# Tuning a two-helix minibinder against a bacterial methyltransferase domain protein

The target, a methyltransferase type 11 domain-containing protein from Syntrophotalea acetylenica: MHNGHPGSRSSEPYLDKNAILEALAIRPGQIIVDAGCGSGYMTRLFARALGGAGRVYAIDRTAPEISDDEETPASAVIYPLTADITTVIPLPSGFVDLIYLSNVFHIFSEDQVGGFNRQVRRLLKPGGRLAIVDLVKRPTPIGPPLDMRRSPQELQGLIDLAPAGLFEVGEYFYLQLFGKKD

The starting binder, 65 residues long: HSSSSSDRSEERLEPLKPILQQFIDELAEDSDDDEEVSQAREEAQKILEQNLEQVERYRRRRRRR

Computed backbone of the complex, before any changes:
Amino acid sequence: MHNGHPGSRSSEPYLDKNAILEALAIRPGQIIVDAGCGSGYMTRLFARALGGAGRVYAIDRTAPEISDDEETPASAVIYPLTADITTVIPLPSGFVDLIYLSNVFHIFSEDQVGGFNRQVRRLLKPGGRLAIVDLVKRPTPIGPPLDMRRSPQELQGLIDLAPAGLFEVGEYFYLQLFGKKD
Amino acid sequence: HSSSSSDRSEERLEPLKPILQQFIDELAEDSDDDEEVSQAREEAQKILEQNLEQVERYRRRRRRR
């Protein structure tokens, strides 16, 4: 098991980023929250997909350092925020088109899942979506023990939104989409 | 001159302030809980300060170099 910096760095070689972008179906001009953004790997891909009229709020509990060395007018502006999506994200209600959470959900305590559900429901626009990427619940060469993982079915029982698609995003990862219930 | 990139960094972060202020105003409007409003206000101001400090540190490094 590779034990690099926590979060997305150890999973990056195994994620299928094209499958992720296809599943998310990002549209120009959308507002995206990259919750637990880490180094900003996916943040930059989202910014390119959004185009210059879009925005990405890159959230991490520790101050994100996301370089803008190669930022262009053709890419969305990235706004780094130090915040915790399980308590409060200082953005207005109904502000966000898409919230993306990768390799973070399995760490949440029961109270944190509750806080997460409240913030997600508050932040998303009508028609907005939540995407969660995490490890499959079967043996893999990387990742935490199985008892710390959640299958898509277990995840669906913990999230207060309707399931809206399930995708393979690399050999060991799934992406579960959710939308607001009718 | 070399000040243009520092100016762009400040301009890039400028739209964040009204968004954070809108969040603060929203919580004050829905204020059945003074502690929750105070907590959210502190979080929003902390984020503003951190972003402003980031720009200020960038400007200091450019002056030294």

The site centred on a target strand running from Val77 to Thr82 and a largely hydrophobic loop containing Val88, Pro90, Leu91, Pro92 and Phe95. Nearby lay acidic Asp68 and Glu71 and basic Arg55 and Arg122. The binder's first helix made most of the starting contacts, while its second contributed Ile47.

All structures and binding outcomes here are computer predictions, not measurements. Each trial mutated the binder and was compared with the baseline, the best design up to that point.

## The first helix along the strand and loop

Trial 1 introduced P15L+I19T, and predicted affinity increased relative to the starting design. Binder Pro15 had only grazed target Tyr79, whereas Leu15 rested against the ring. Thr19 kept the isoleucine's contacts with target Pro92 and Phe95 and added a hydrogen bond to Arg55. Threonine offers both a methyl and a hydroxyl, which suits the edge of a hydrophobic patch, and removing a proline may have steadied the helix. Both mutations entered the baseline.

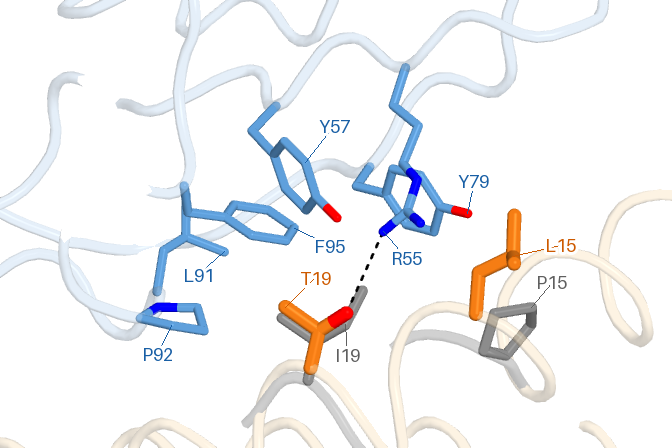
P15L and I19T near target Arg55, Tyr79, Pro92 and Phe95, with old side chains gray, new ones orange and target residues blue. Dashes in these pictures mark polar contacts in a single prediction; the text follows the consensus of the predictions, so the two can differ.

Trial 2 tested S5R+F23L, which would probably compromise binding. Binder Ser5 had merely brushed target Asp68, but Phe23 had spread across Val88, Pro90, Leu91, Pro92 and Arg122. The variant could not be placed reliably, so its contacts are unknown. Leucine may be too small to cover that surface, although S5R could share the blame. The baseline stood.

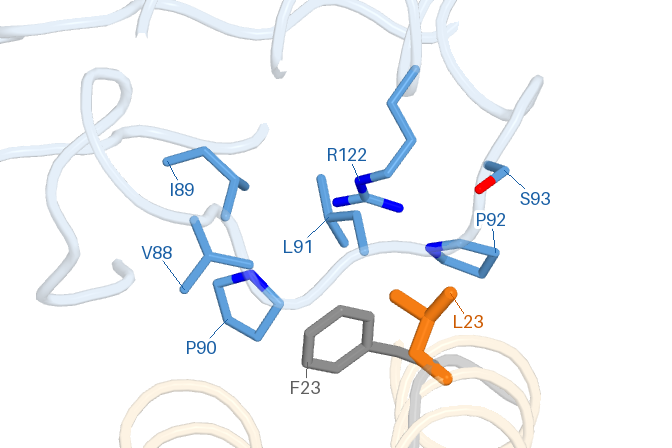
F23L laid onto the earlier design's pose, near target Val88, Pro90, Leu91, Pro92 and Arg122.

With S5A+R12N in trial 3, the binder was predicted to hold the target more loosely. Binder Arg12 had formed salt bridges with target Asp68 and Glu71, hydrogen-bonded to the Ile78 backbone and leaned on Tyr79. The shorter, neutral Asn12 reached only Val77, and Ala5 made no lasting contact. Losing the charge pairing was a plausible cost, and the pair was dropped.

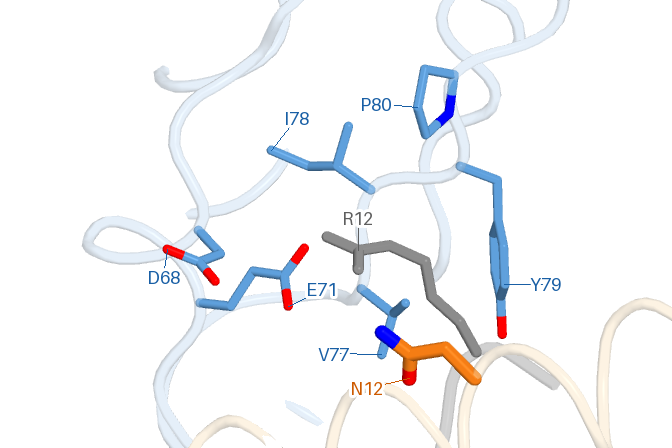
R12N near target Asp68, Glu71, Val77, Ile78 and Tyr79.

Modelled binding after R12N+L15F, in trial 4, deteriorated. Binder Asn12 stayed against target Tyr79 but gave up the arginine's salt bridges and its bond to Ile78. Phe15, though larger than leucine, only skimmed Arg55 and Tyr79. Extra bulk brought no extra contact, and neither mutation was kept.

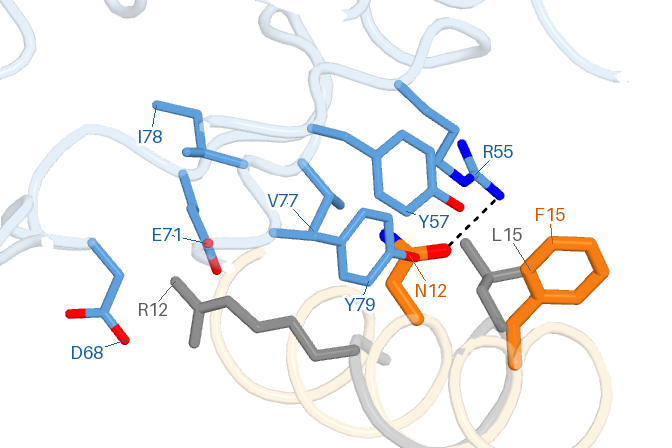
R12N and L15F near target Arg55, Asp68, Glu71 and Tyr79.

## The ends of the site and the second helix

According to the model, R8I+A40E in trial 5 sharply decreased binding. Binder Arg8 had paired with target Glu71, hydrogen-bonded to the backbones of Ser75 and Ala76, and touched Val77. Isoleucine cannot supply those polar interactions. At the other end, glutamate put a charge where binder Ala40 had met hydrophobic target Val88. Either change could have hurt, but the variant's position was too uncertain to read, and it was discarded.

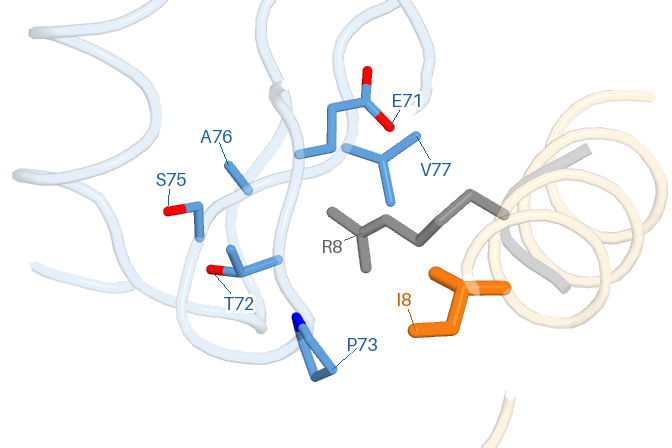
R8I laid onto the earlier design's pose, near target Glu71, Ser75, Ala76 and Val77.

The Q22E+E43H variant of trial 6, set against the baseline, was predicted to be a much stronger binder. Binder Glu22 sat on target Pro92 just as glutamine had. Glu43 had been idle, but His43 hydrogen-bonded to the target's Thr82 backbone and laid its ring against Ala83 and Pro90. Binder Gln50 and Asn51 also gained hydrogen bonds, to target Thr82 and the Pro80 backbone respectively, while Arg12 lost its pairing with target Asp68. The contacts suggest that histidine helped seat the second helix, though it was never tested alone. This became the baseline.

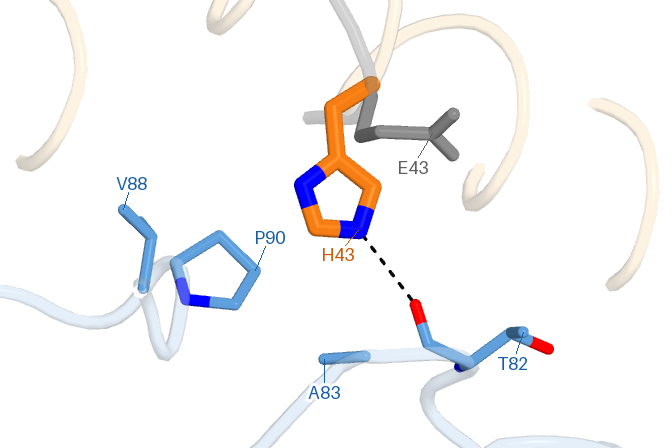
E43H near target Thr82, Ala83, Val88 and Pro90.

Trial 7 made I47W+R57K, and predicted affinity fell steeply. Binder Trp47 retained the isoleucine's contacts with target Leu81 and Pro90, and also reached Ala83 and the Thr82 backbone. His43 lost its hold on those same residues, suggesting that the large indole crowded out its neighbour. Lys57 also failed to keep the arginine's salt bridge with target Glu65. The pair was rejected.

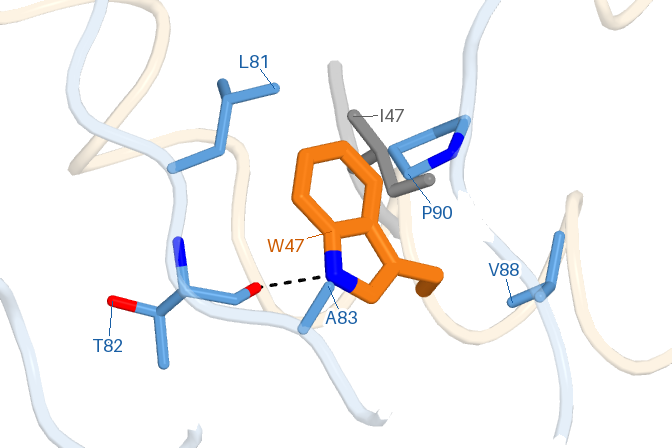
I47W near target Leu81, Thr82, Ala83 and Pro90, with the old binder laid onto the new pose.

If trial 8's E26N+R57I were made, binding would probably be compromised. Binder Glu26 had hydrogen-bonded to both the side chain and backbone of target Ser93. Asn26, shorter and uncharged, was left at the fringe of Pro92 and Ser93. Ile57 could not pair with target Glu65. With polar interactions lost at both positions, the cost could not be assigned to either, and the baseline remained.

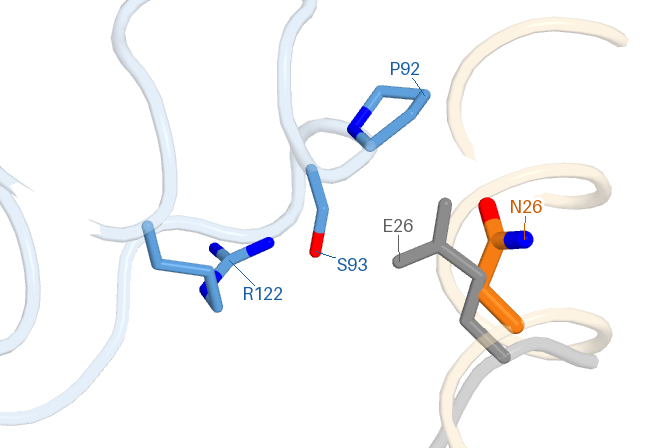
E26N near target Pro92, Ser93 and Arg122.

## Around the strand and the acidic loop

Trial 9 applied S5A+R12N to the current baseline, and the binder was predicted to bind far more loosely. Position 5 was out of contact before and after. Binder Arg12 had paired with target Glu71 and spanned the strand from Val77 to Pro80, while Asn12 kept only Val77. Distant binder His43 also lost its grip, hinting at a disturbance across the interface. The mutations were not retained.

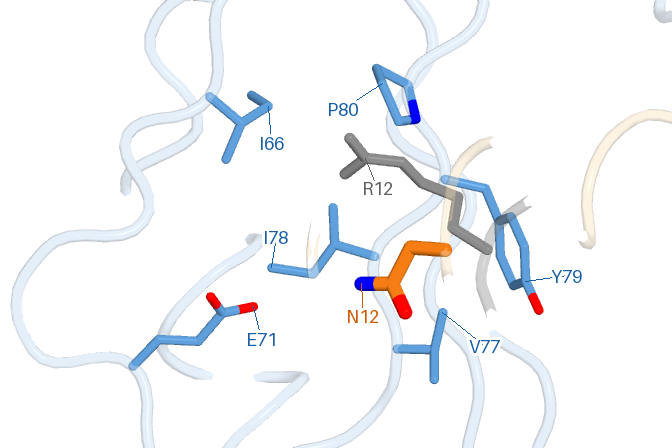
R12N near target Glu71, Val77, Ile78, Tyr79 and Pro80.

Computed binding after P18A+Q54F, in trial 10, improved. Binder Gln54 had hydrogen-bonded to the target's Pro64 backbone. Phe54 instead settled against Pro80, a natural partner for an aromatic ring, and binder Gln50 drew close to target Pro80 and Leu81. Position 18 made no lasting contact either way, but alanine favors a helix more than proline does. Binder Leu15 moved from target Tyr79 to Arg55, and Arg57 lost its salt bridge to target Glu65, so that bridge appeared dispensable. Both mutations were carried forward.

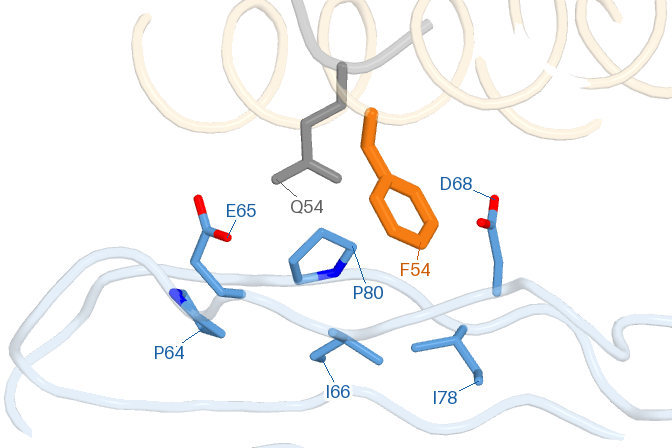
Q54F near target Pro64, Ile78 and Pro80.

In trial 11, the model indicated that T19F+N51Q+F54Q greatly decreased binding. Binder Phe19 touched target Arg55 and Pro92 but missed Phe95, which threonine had reached. Gln51 preserved the asparagine's interactions with target Pro80. Gln54 made only glancing contacts in place of the ring's packing, and binder Gln50 came away from target Pro80 and Leu81. Looser packing may explain the decline, though no single mutation was isolated. All were dropped.

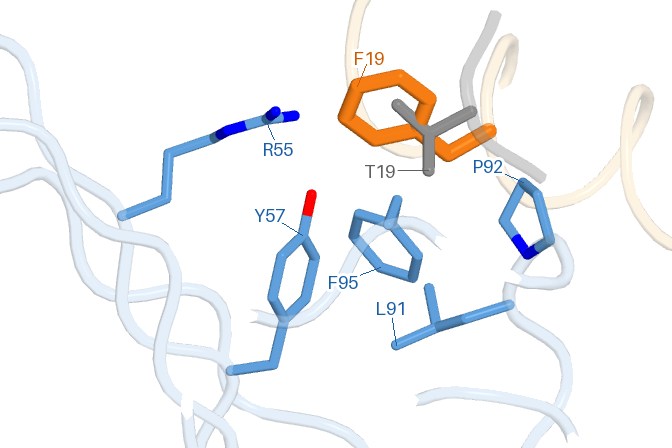
T19F near target Arg55, Pro92 and Phe95.

Trial 12's S9D+R12N+Y58K variant was a stronger predicted binder than the baseline. Position 9 stayed clear of the target. Binder Asn12 lost the arginine's bond to target Ile78, but kept its contacts with Val77 and Tyr79, including a hydrogen bond from its own backbone to Tyr79. Binder Tyr58 had simply lain against target Asp68 and Glu71, whereas Lys58 formed a salt bridge with Glu71.

Context probably explains why R12N fared differently here. In this baseline Arg12 had no salt bridge left to lose, and Lys58 supplied a positive charge from the other helix. The trio became the new baseline.

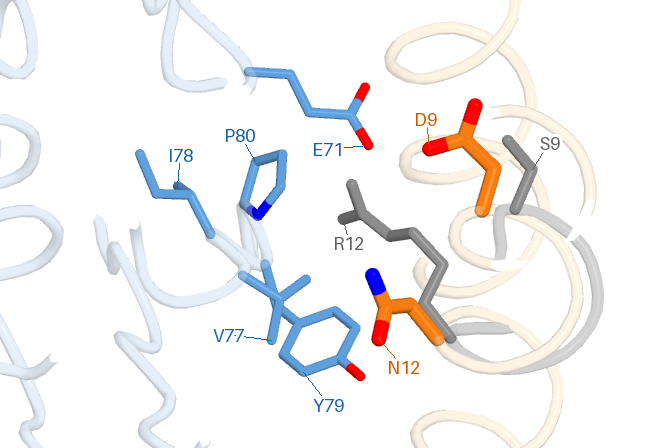
R12N and S9D near target Glu71, Val77, Ile78 and Tyr79.

## The binder's termini and the first helix

Trial 13 brought H1S+S5A, and predicted affinity roughly matched the baseline. Neither binder position engaged the target before or after, and the baseline was kept. The result also suggests that R12N, more than S5A, drove the losses in trials 3 and 9.

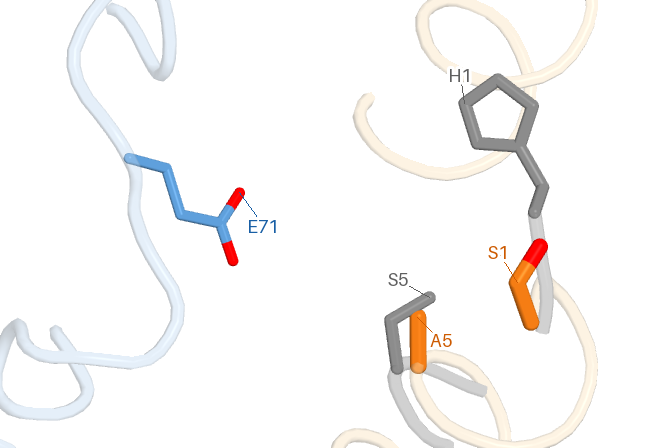
S5A and H1S, with target Glu71 drawn.

The T19G+R62N+R65H combination of trial 14 would probably compromise binding severely. Binder Thr19 had hydrogen-bonded to target Arg55 and nestled against Pro92 and Phe95. Glycine, which lacks a side chain and weakens helices, made only faint contact with the loop. Binder Asn62 gained a hydrogen bond to target Glu71, while His65 lost the arginine's slight touch on Asp69. The binder shifted, and its Asn12 lost contact with target Val77 and its backbone bond to Tyr79. Removal of an anchor at position 19 is a plausible cause. The variant was discarded.

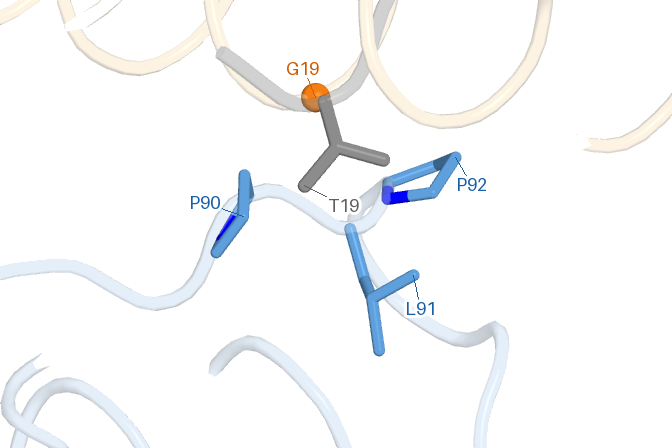
T19G near target Pro90, Leu91 and Pro92, with the old binder laid onto the new pose.

## The second helix beside Pro80

With S4E+A44V+F54R in trial 15, the binder was expected to bind about as before. Binder Phe54 had covered target Ile78 and Pro80. Arg54 kept Pro80, hydrogen-bonded to the Ile66 backbone and paired with Glu71. Binder Glu4 made no lasting contact, and Val44 just grazed target Pro90. Binder Leu20, Phe23 and Gln50 each lost some packing, perhaps offsetting the polar gains. The baseline stayed.

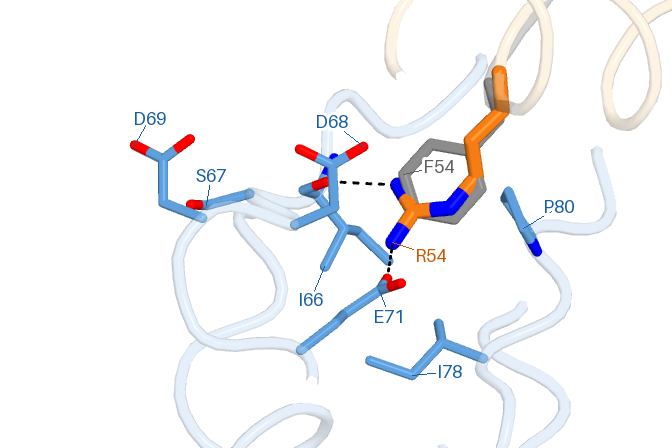
F54R near target Ile66, Glu71, Ile78 and Pro80.

Predicted binding after E29A+A40K+F54R, in trial 16, remained comparable. Binder Arg54 made the same exchange of contacts, and position 29 stayed off the interface. Lys40 reached target Val88 and hydrogen-bonded to its backbone, where alanine had been out of contact in this baseline. These additions brought no net gain and were not adopted.

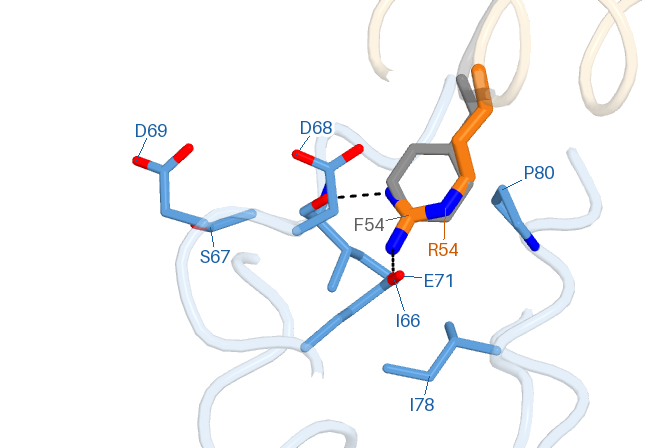
F54R beside target Ile66, Glu71, Ile78 and Pro80.

According to the model, L15M+N51I in trial 17 decreased binding substantially. Binder Met15 lay against target Arg55 as leucine had. Asn51 had touched target Tyr79 and hydrogen-bonded to the Pro80 backbone, but Ile51 made no lasting contact, and binder His43 and Gln50 lost some packing too. An exposed backbone calls for a polar partner, which makes N51I the likelier cause. Neither mutation was kept.

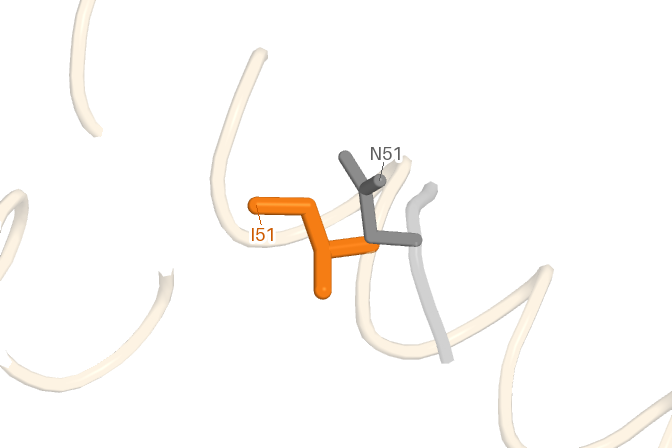
N51I with the old binder laid onto the new pose, and no target residue close enough to draw.

## The final design and the target's preferences

The best design came from trial 12 and carried S9D+R12N+P15L+P18A+I19T+Q22E+E43H+Q54F+Y58K. Its interface was modelled with confidence, and its predicted binding was far better than that of the starting design.

Final sequence: HSSSSSDRDEENLELLKATLQEFIDELAEDSDDDEEVSQAREHAQKILEQNLEFVERKRRRRRRR

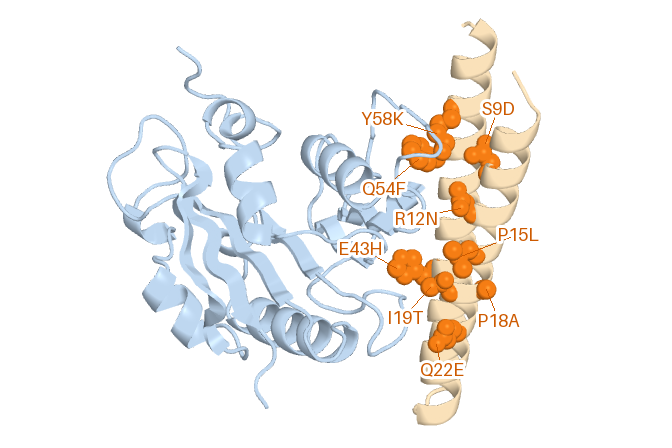
The whole final complex, with the target pale blue, the binder pale orange and side chains that differ from the start as orange spheres.

Because mutations came in groups, preferences at single positions are inferences. On the first helix, the predictions favor an aromatic Phe23 over the target's Val88 to Pro92 loop, supported by Leu20, with a compact Thr19 between target Arg55, Pro92 and Phe95. Binder Leu15 and Leu16 supply nonpolar contact with target Arg55 and Tyr79. At the ends, binder Glu26 and Arg8 offer long polar side chains that reach target Ser93 and Ser75.

On the second helix, they favor His43, Gln50 and Asn51 as hydrogen-bond partners for the target backbone at Thr82 and Pro80, around a medium-sized hydrophobic Ile47. Binder position 54 suits a side chain that can lie against target Pro80, with phenylalanine and arginine faring similarly. Target Glu71 appears to want a positive partner, supplied early by binder Arg12 and finally by Lys58.

The predictions argue against proline at binder positions 15 and 18, glycine or a bulky ring at 19, shorter side chains at 23 and 26, tryptophan at 47, isoleucine at 8 or 51, and removing a salt bridge to target Glu71 without replacing it.